Biochemist: The target is an acyl carrier protein from unclassified Candidatus Omnitrophota, possibly one domain of it: MAVEQKVKEVLKKVLDIKESEIVPGAKLDESLGIDSTEMVEISVAIKKELGIPLKDNELKKSHSFNEIVAIIASKKPTGSSSHGLGCGCGH

The starting nanobody, numbered sequentially, is: QVQLQESGGGLVQAGGSLRLSCAASGRTFSIITMGWFRQAPGKEREFVAAVNWRDGTTYNADSVKGRFTISRDNAKNTVSLQMNSLKPEDTAVYYCAARVRDLVTGRRYLYWGQGTQVTVSS

Predicted starting complex, target first:
Amino acid sequence: MAVEQKVKEVLKKVLDIKESEIVPGAKLDESLGIDSTEMVEISVAIKKELGIPLKDNELKKSHSFNEIVAIIASKKPTGSSSHGLGCGCGH
Amino acid sequence: QVQLQESGGGLVQAGGSLRLSCAASGRTFSIITMGWFRQAPGKEREFVAAVNWRDGTTYNADSVKGRFTISRDNAKNTVSLQMNSLKPEDTAVYYCAARVRDLVTGRRYLYWGQGTQVTVSS
């Protein structure tokens, strides 16, 4: 399971939403109606669930799901459990 | 439609402990998360800790990690915050917060308590 699936699971759990409500290219605040308190909760949950360091302003409610995944992937390229998955490359 | 009742604040010396509690009441709702934020004079309200109601996962701000423990009682819709090793910089008004789903409309709502003062003297 790639980083994006773990991020989806955090969003679904923290926001109590279905995966289908996640519009990958849309800003979270506009597409999901999240507020700054929810974005803080999401950031803390991502740090805990994925075991990565995040600074205060790295994840914003104005980011899209795709942008969040890209930020996380840039922080943990060697720590991913996704090696050997998919098309012969990890995601 | 949901009311949050906080208790447990007060004055304590540095190094001491306090336990905050917050109970949610109302009808036709389910809790998504409950937790605590705090606001010191002249500062923005900041996240302290939260618990996800479905699986019990807890989250803590880095500033309180290892010192504060959040816990829940599902049967009573109650969240508690055990605060140990208190420091003067923990002085703030602590607000209970609950994000709930209204079971009639399906919408998510955020409710806040009135706040309880925690003062840590040096």

Structural biologist: All structures and binding effects here are model predictions, so experiments might show otherwise.

Biochemist: What does Thr28Gly/Asp55Gly/Arg101Met do to the nanobody?

Structural biologist: The predicted effect is strongly negative, with no reliable pose. Thr28 has no steady contact, but Asp55 in CDR2 pairs with target Lys13, and Arg101 in CDR3 with target Asp16. Losing those charges probably hurts.

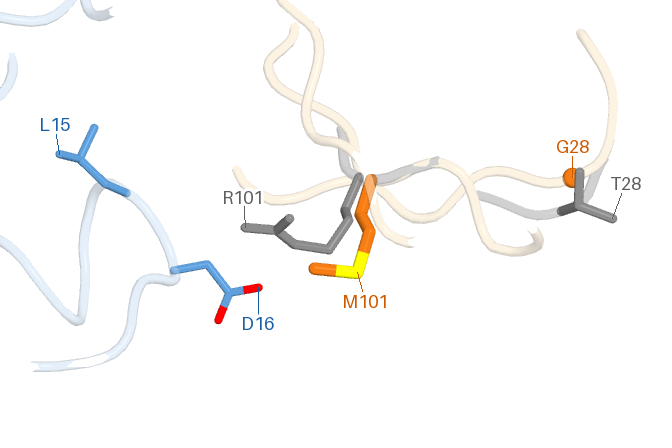
Arg101Met and Thr28Gly near target Leu15 and Asp16, with old side chains gray, new ones orange and target residues blue. Here and below, any dashes link polar atoms that lie close in one sampled model; the discussion ignores those that don't recur across predictions.

Biochemist: And Ile32Thr/Tyr59Asn?

Structural biologist: This variant is predicted to bind much more weakly. Thr32 in CDR1 keeps isoleucine's contact with target Asp16. In CDR2, Tyr59 lies against the target's helical Val44, Ala45 and Lys48, but the shorter asparagine misses Lys48. Binder Arg99 also loses its salt bridge to target Asp35.

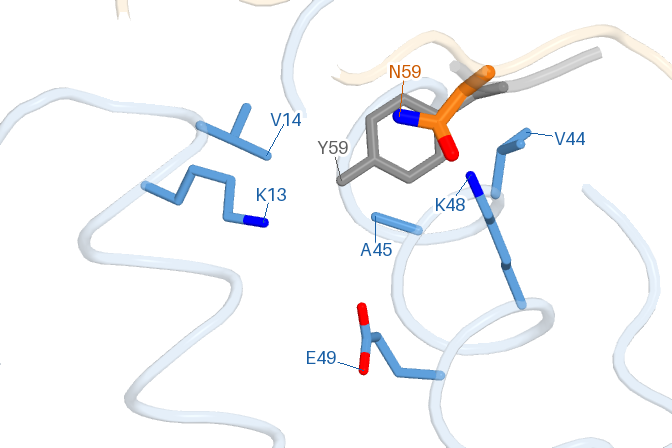
Tyr59Asn near target Val44, Ala45 and Lys48.

Biochemist: What about Asp55Asn/Thr58Ala/Tyr59Phe, all in CDR2?

Structural biologist: They are expected to reduce affinity sharply, and the placement becomes uncertain. Asp55's charge and Tyr59's hydroxyl disappear together. Thr58 hydrogen-bonds to target Lys48 through its backbone, which alanine could also supply.

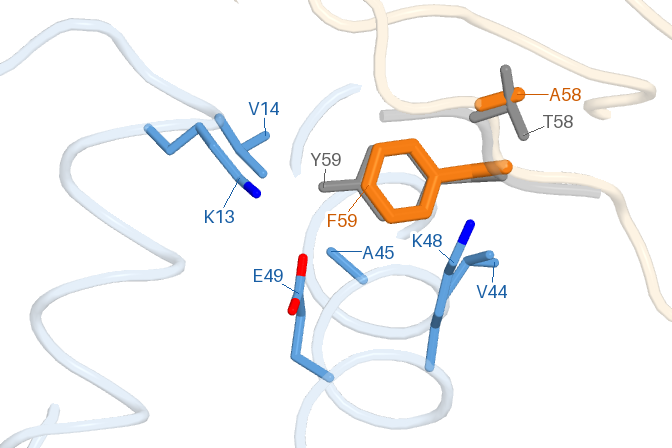
Tyr59Phe and Thr58Ala overlaid on the baseline pose, near target Val44 and Lys48.

Biochemist: How does Thr58Leu/Arg99Asn/Arg108Thr fare?

Structural biologist: Much weaker binding is predicted, without a dependable pose. In CDR3, Arg99 pairs with target Asp35 and Glu38, while Arg108 holds Glu38 and the Leu32 backbone. Short, neutral replacements presumably cannot serve this acidic patch.

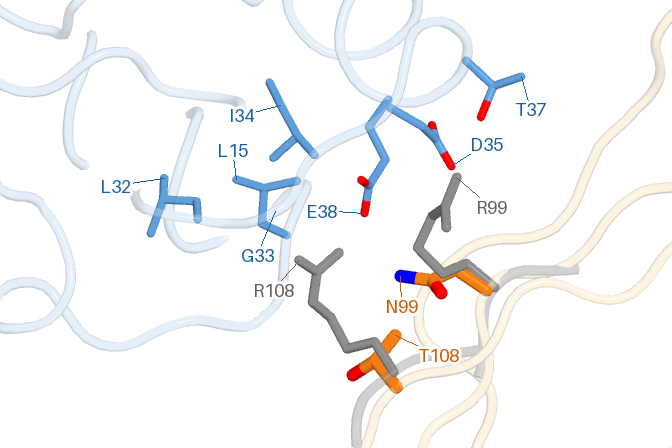
Arg99Asn and Arg108Thr overlaid on the baseline pose, near target Asp35 and Glu38.

Biochemist: Next comes Thr33Tyr/Asn52Met/Tyr59Lys.

Structural biologist: The predicted effect is very negative, with no convincing complex. Tyrosine adds bulk where Thr33 grazes the target, and methionine cannot repeat Asn52's hydrogen bond to the target's Lys13 backbone. Lys59 also puts like charge near target Lys48.

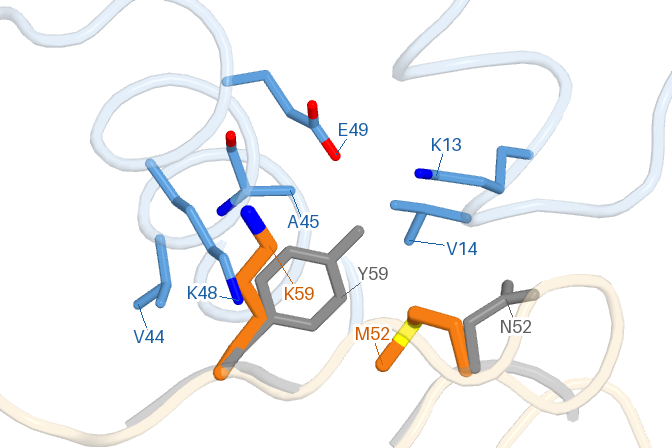
Tyr59Lys and Asn52Met overlaid on the baseline pose, near target Lys13 and Lys48.

Biochemist: What happens with Tyr59Phe/Arg108Tyr?

Structural biologist: Expected affinity falls steeply, and no trustworthy pose emerges. Tyr108 cannot form arginine's salt bridge with target Glu38, though the missing hydroxyl at 59 may also matter.

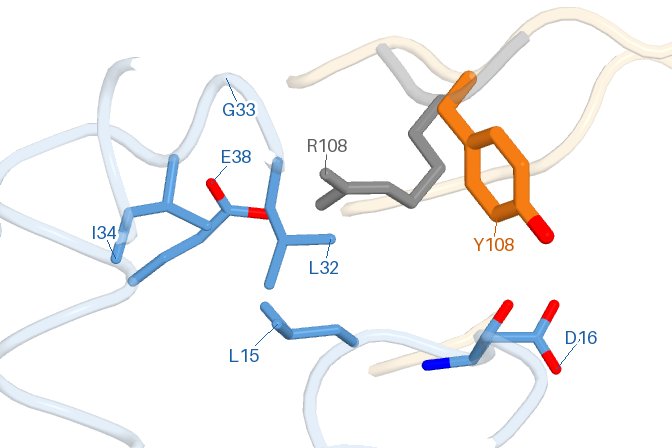
Arg108Tyr overlaid on the baseline pose, near target Leu32 and Glu38.

Biochemist: And Thr33Ser/Thr58Pro?

Structural biologist: This pair is predicted to bind more tightly and becomes the baseline. Ser33 still brushes target Glu41, Pro58 keeps the backbone bond to target Lys48, and Tyr59 gains a hydrogen bond to target Glu49. A subtle loop adjustment could be responsible.

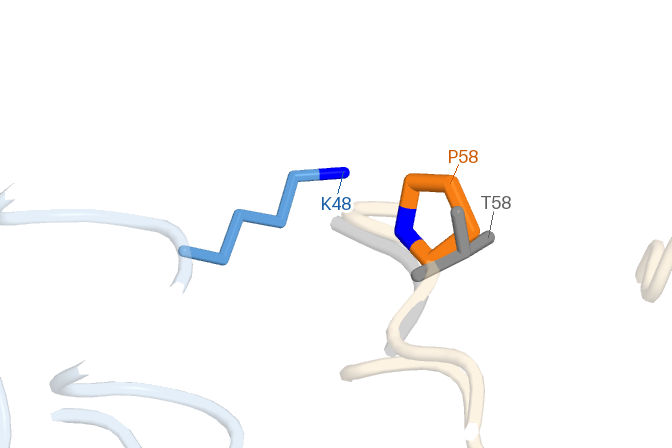
Thr58Pro beside target Lys48.

Biochemist: Where does Pro58Tyr/Tyr59Val/Arg99Tyr lead?

Structural biologist: To a strongly negative predicted effect and an unresolved pose. Valine lacks Tyr59's reach and its hydroxyl, now bonded to target Lys13 and Glu49. Tyr99 lacks the charge that engages target Asp35, Glu38 and Glu41.

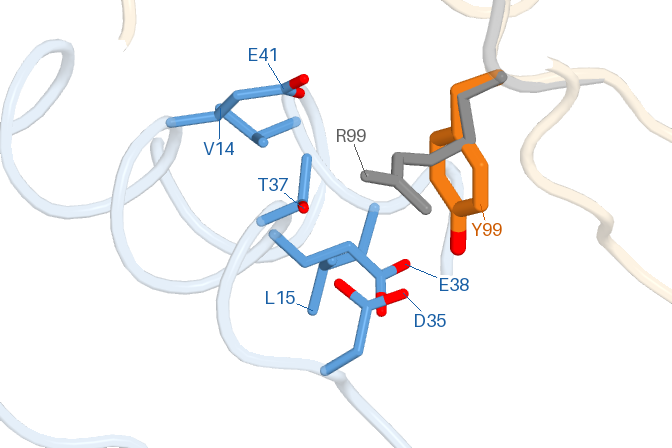
Arg99Tyr overlaid on the baseline pose, near target Asp35, Glu38 and Glu41.

Biochemist: How about Ile32Arg/Pro58Glu/Leu110Phe?

Structural biologist: That is expected to reduce affinity. Arg32 adds a salt bridge to target Asp16, and Glu58 keeps the backbone bond, but Phe110 in CDR3 loses leucine's packing against target Thr37. Binder Arg108 trades target Leu32 and Glu38 for Ile17 and Glu21. The losses apparently outweigh the new charge pairs.

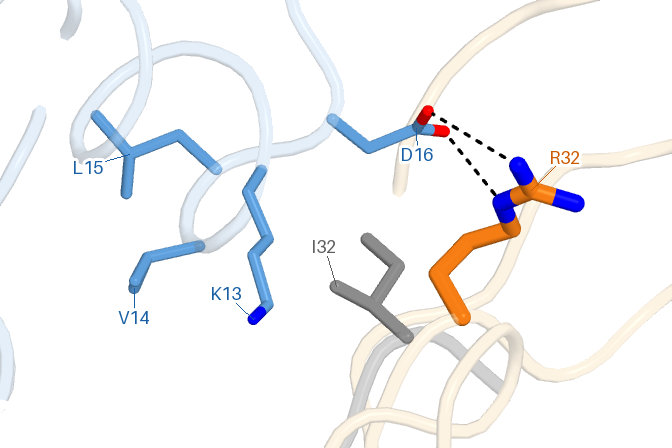
Ile32Arg beside target Asp16.

Biochemist: What does Tyr59Leu/Arg99Trp do?

Structural biologist: It is predicted to bind far more weakly. Leu59 preserves the helix packing without tyrosine's hydrogen bonds, and Trp99 rests against target Thr37 and Glu38 without arginine's salt bridges. Nonpolar contact seems a poor substitute here.

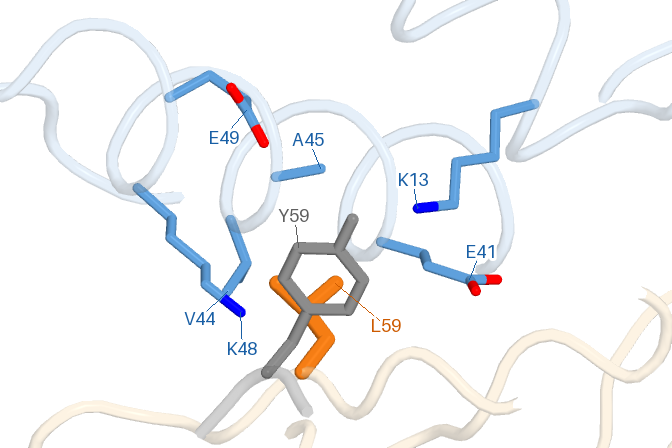
Tyr59Leu near target Val44, Ala45 and Glu49.

Biochemist: And Pro58Trp/Arg101Asp?

Structural biologist: The predicted effect is heavily negative, leaving the placement in doubt. Asp101 would face its former partner, target Asp16, with a repelling charge. Tryptophan's bulk at 58 may contribute.

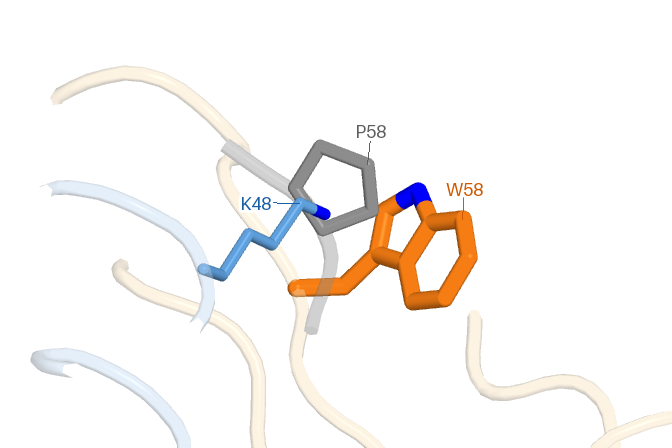
Pro58Trp beside target Lys48.

Biochemist: What comes of Asn52Gly/Asp55Asn/Thr57Tyr in CDR2?

Structural biologist: They are expected to enhance affinity, making a new baseline. Thr57 only hydrogen-bonds to target Lys13, whereas Tyr57 lies across Lys13, Val14, Ala45 and Glu49 and hydrogen-bonds to Glu49. Gly52 gives up the Lys13 backbone bond, and Asn55 takes it over in place of its salt bridge. Tyr59 now hydrogen-bonds to target Glu41. The broader coverage plausibly helps, though the mutations may depend on each other.

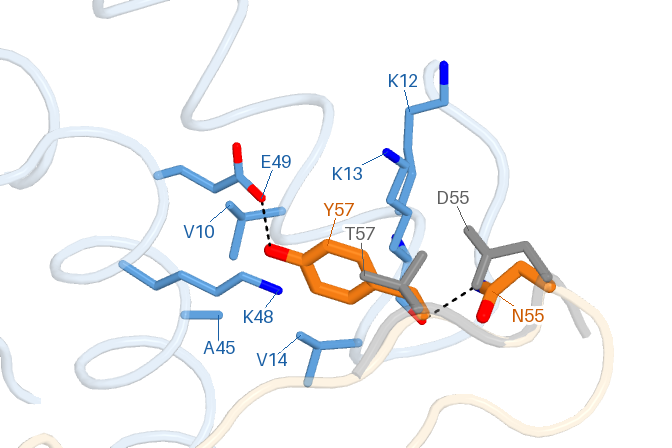
Thr57Tyr and Asp55Asn near target Lys13, Val14 and Glu49, with the old binder overlaid on the new pose.

Biochemist: Then Tyr57Thr/Pro58Thr?

Structural biologist: Predicted binding is much weaker, with no settled pose. Threonine at 58 can offer the same backbone bond, so I suspect the loss of the ring at 57, which spans two target helices.

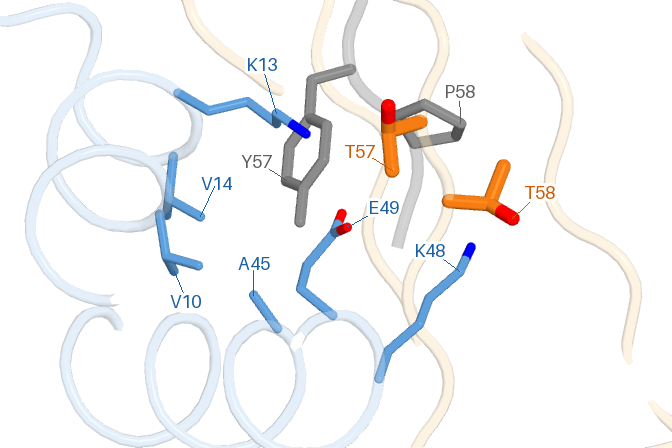
Tyr57Thr and Pro58Thr near target Val14, Ala45 and Lys48.

Biochemist: What about Asn55Tyr/Leu110Tyr?

Structural biologist: They are expected to reduce affinity greatly. The pose shifts, as Tyr55 abandons the backbone bond and occupies Tyr57's patch, apparently displacing it toward target Val44 and Lys48. Tyr110 swaps target Thr37 for Asp35, and framework Phe47 loses target Glu41 and Val44.

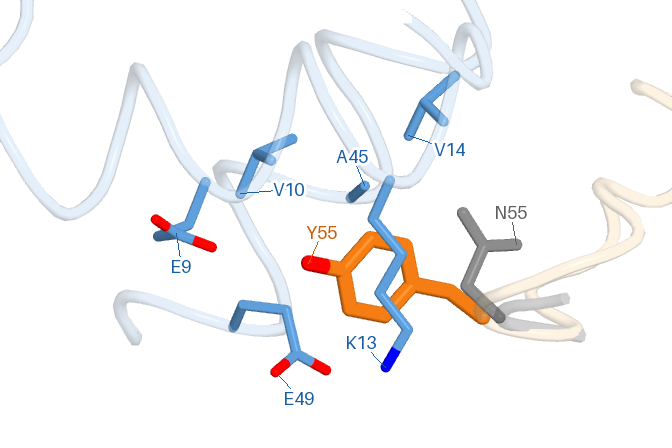
Asn55Tyr near target Lys13, Val14 and Glu49, with the old binder overlaid on the new pose.

Biochemist: And Ser30Asn/Pro58Thr?

Structural biologist: The predicted effect is positive, so both join the baseline. Position 30 in CDR1 still has no steady contact and 58 keeps its backbone bond, so their own contacts don't explain it. Elsewhere, Ile32 regains target Asp16, Arg99 pairs with target Glu41, and Arg101 bonds to the target's Leu15 backbone.

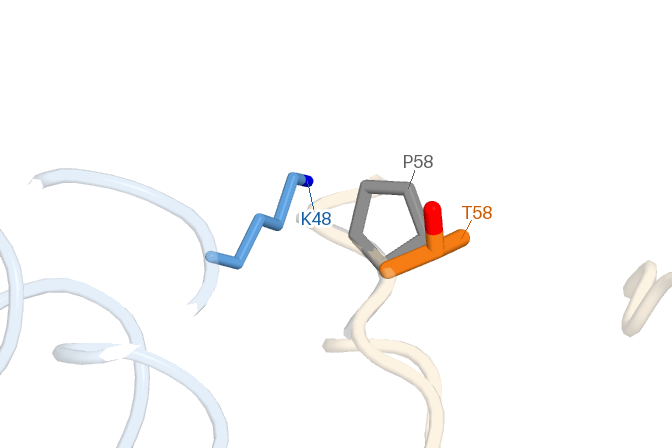
Pro58Thr beside target Lys48.

Biochemist: How does Ala50Tyr/Arg108Trp fare?

Structural biologist: Expected affinity drops drastically, and the pose is unreliable. Ala50 in CDR2 just skims target Glu41, so tyrosine may crowd the interface, while Trp108 forfeits the salt bridge to target Glu38.

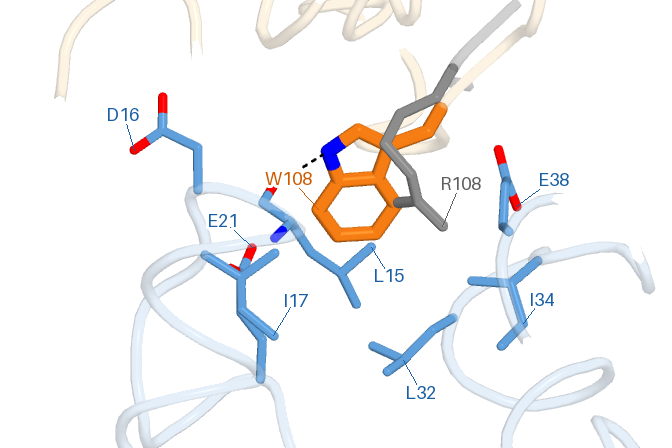
Arg108Trp near target Leu32 and Glu38.

Biochemist: What about Thr58Gln/Arg108Phe?

Structural biologist: This variant is predicted to bind more weakly. Gln58 keeps the backbone bond. Phe108 nestles against target Leu15, Leu32 and Ile34 and makes a backbone bond with Gly33, but loses the Glu38 pairing. Binder Arg99 and Arg101 also lose polar contacts, which the added packing seemingly cannot offset.

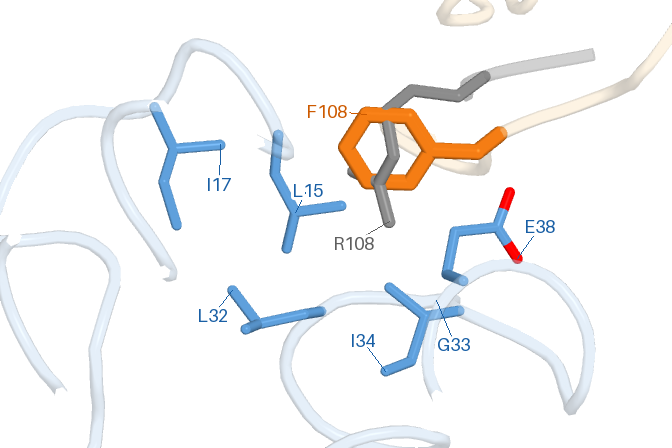
Arg108Phe near target Leu15, Leu32 and Ile34.

Biochemist: And Asn30Ser/Asn55Gly/Tyr57Thr?

Structural biologist: The predicted effect is severely negative, with no credible pose. Asn30 has no steady contact, so the likelier causes are losing Asn55's bond to target Lys13 and Tyr57's broad coverage.

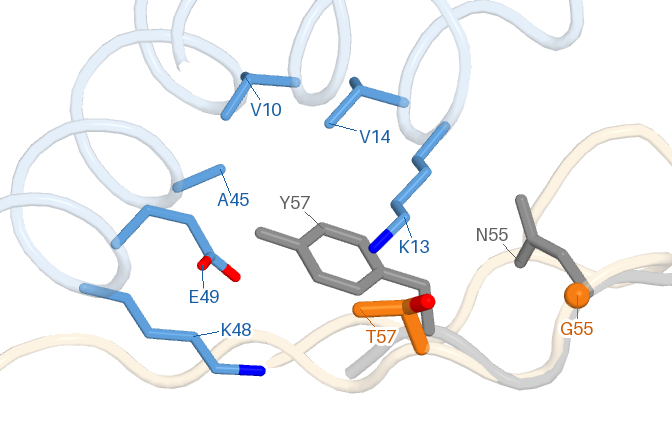
Tyr57Thr and Asn55Gly overlaid on the baseline pose, near target Lys13 and Glu49.

Biochemist: What does Arg99Gly/Leu110Arg do?

Structural biologist: It is expected to reduce affinity sharply, and the complex is poorly defined. Glycine removes the salt bridges to the target's acidic patch, and Leu110's packing against target Thr37 is disturbed. An arginine at 110 apparently cannot stand in for Arg99.

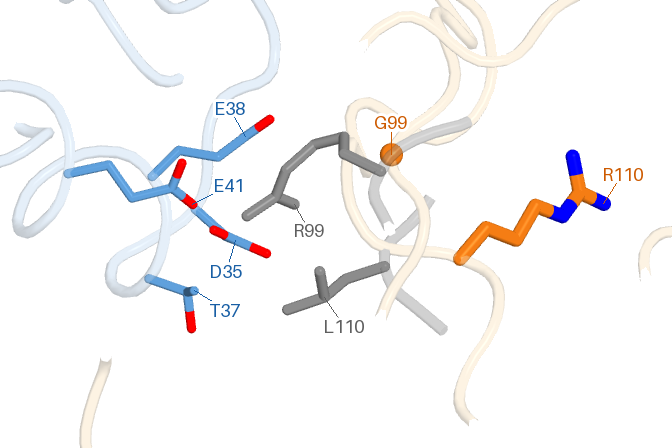
Arg99Gly and Leu110Arg near target Asp35, Thr37, Glu38 and Glu41.

Biochemist: Which design is best overall?

Structural biologist: The one carrying Ser30Asn/Thr33Ser/Asn52Gly/Asp55Asn/Thr57Tyr, with 58 back at threonine. It has a confident modelled interface and is predicted to bind far more tightly than the start: QVQLQESGGGLVQAGGSLRLSCAASGRTFNIISMGWFRQAPGKEREFVAAVGWRNGYTYNADSVKGRFTISRDNAKNTVSLQMNSLKPEDTAVYYCAARVRDLVTGRRYLYWGQGTQVTVSS

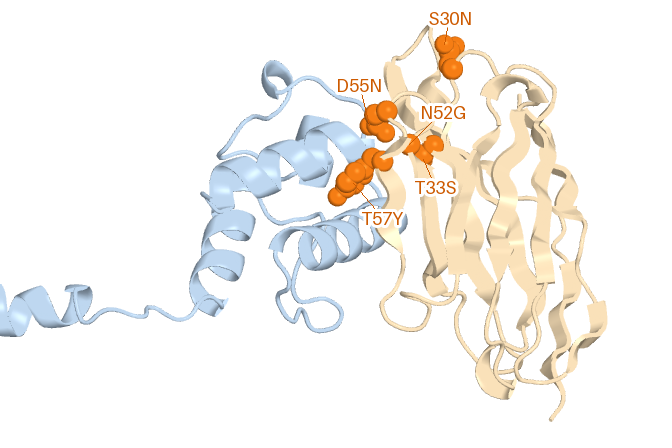
The final complex, with the target pale blue, the binder pale orange and side chains that differ from the start as orange spheres.

Biochemist: So what does this target want from a binder?

Structural biologist: The predictions favor tyrosines at binder positions 57 and 59, with rings covering target Val14, Val44 and Ala45 and hydroxyls reaching Glu49 and Glu41. Alongside them, Gly52 and a compact Asn55 suit the surface at target Lys13. Position 58 binds through its backbone, and both threonine and proline fit.

They also favor arginines at 99 and 108 for the target's acidic Asp35, Glu38 and Glu41, and at 54 and 101 around Asp16. Framework Phe37 and Leu110 cover target Thr37, Phe47 covers Val44, and Asp62 pairs with Lys47.

They argue against removing the CDR3 arginines, replacing either tyrosine, or adding bulk at 50, 55 or 110. Since every step changes several residues, each single-position preference remains an inference.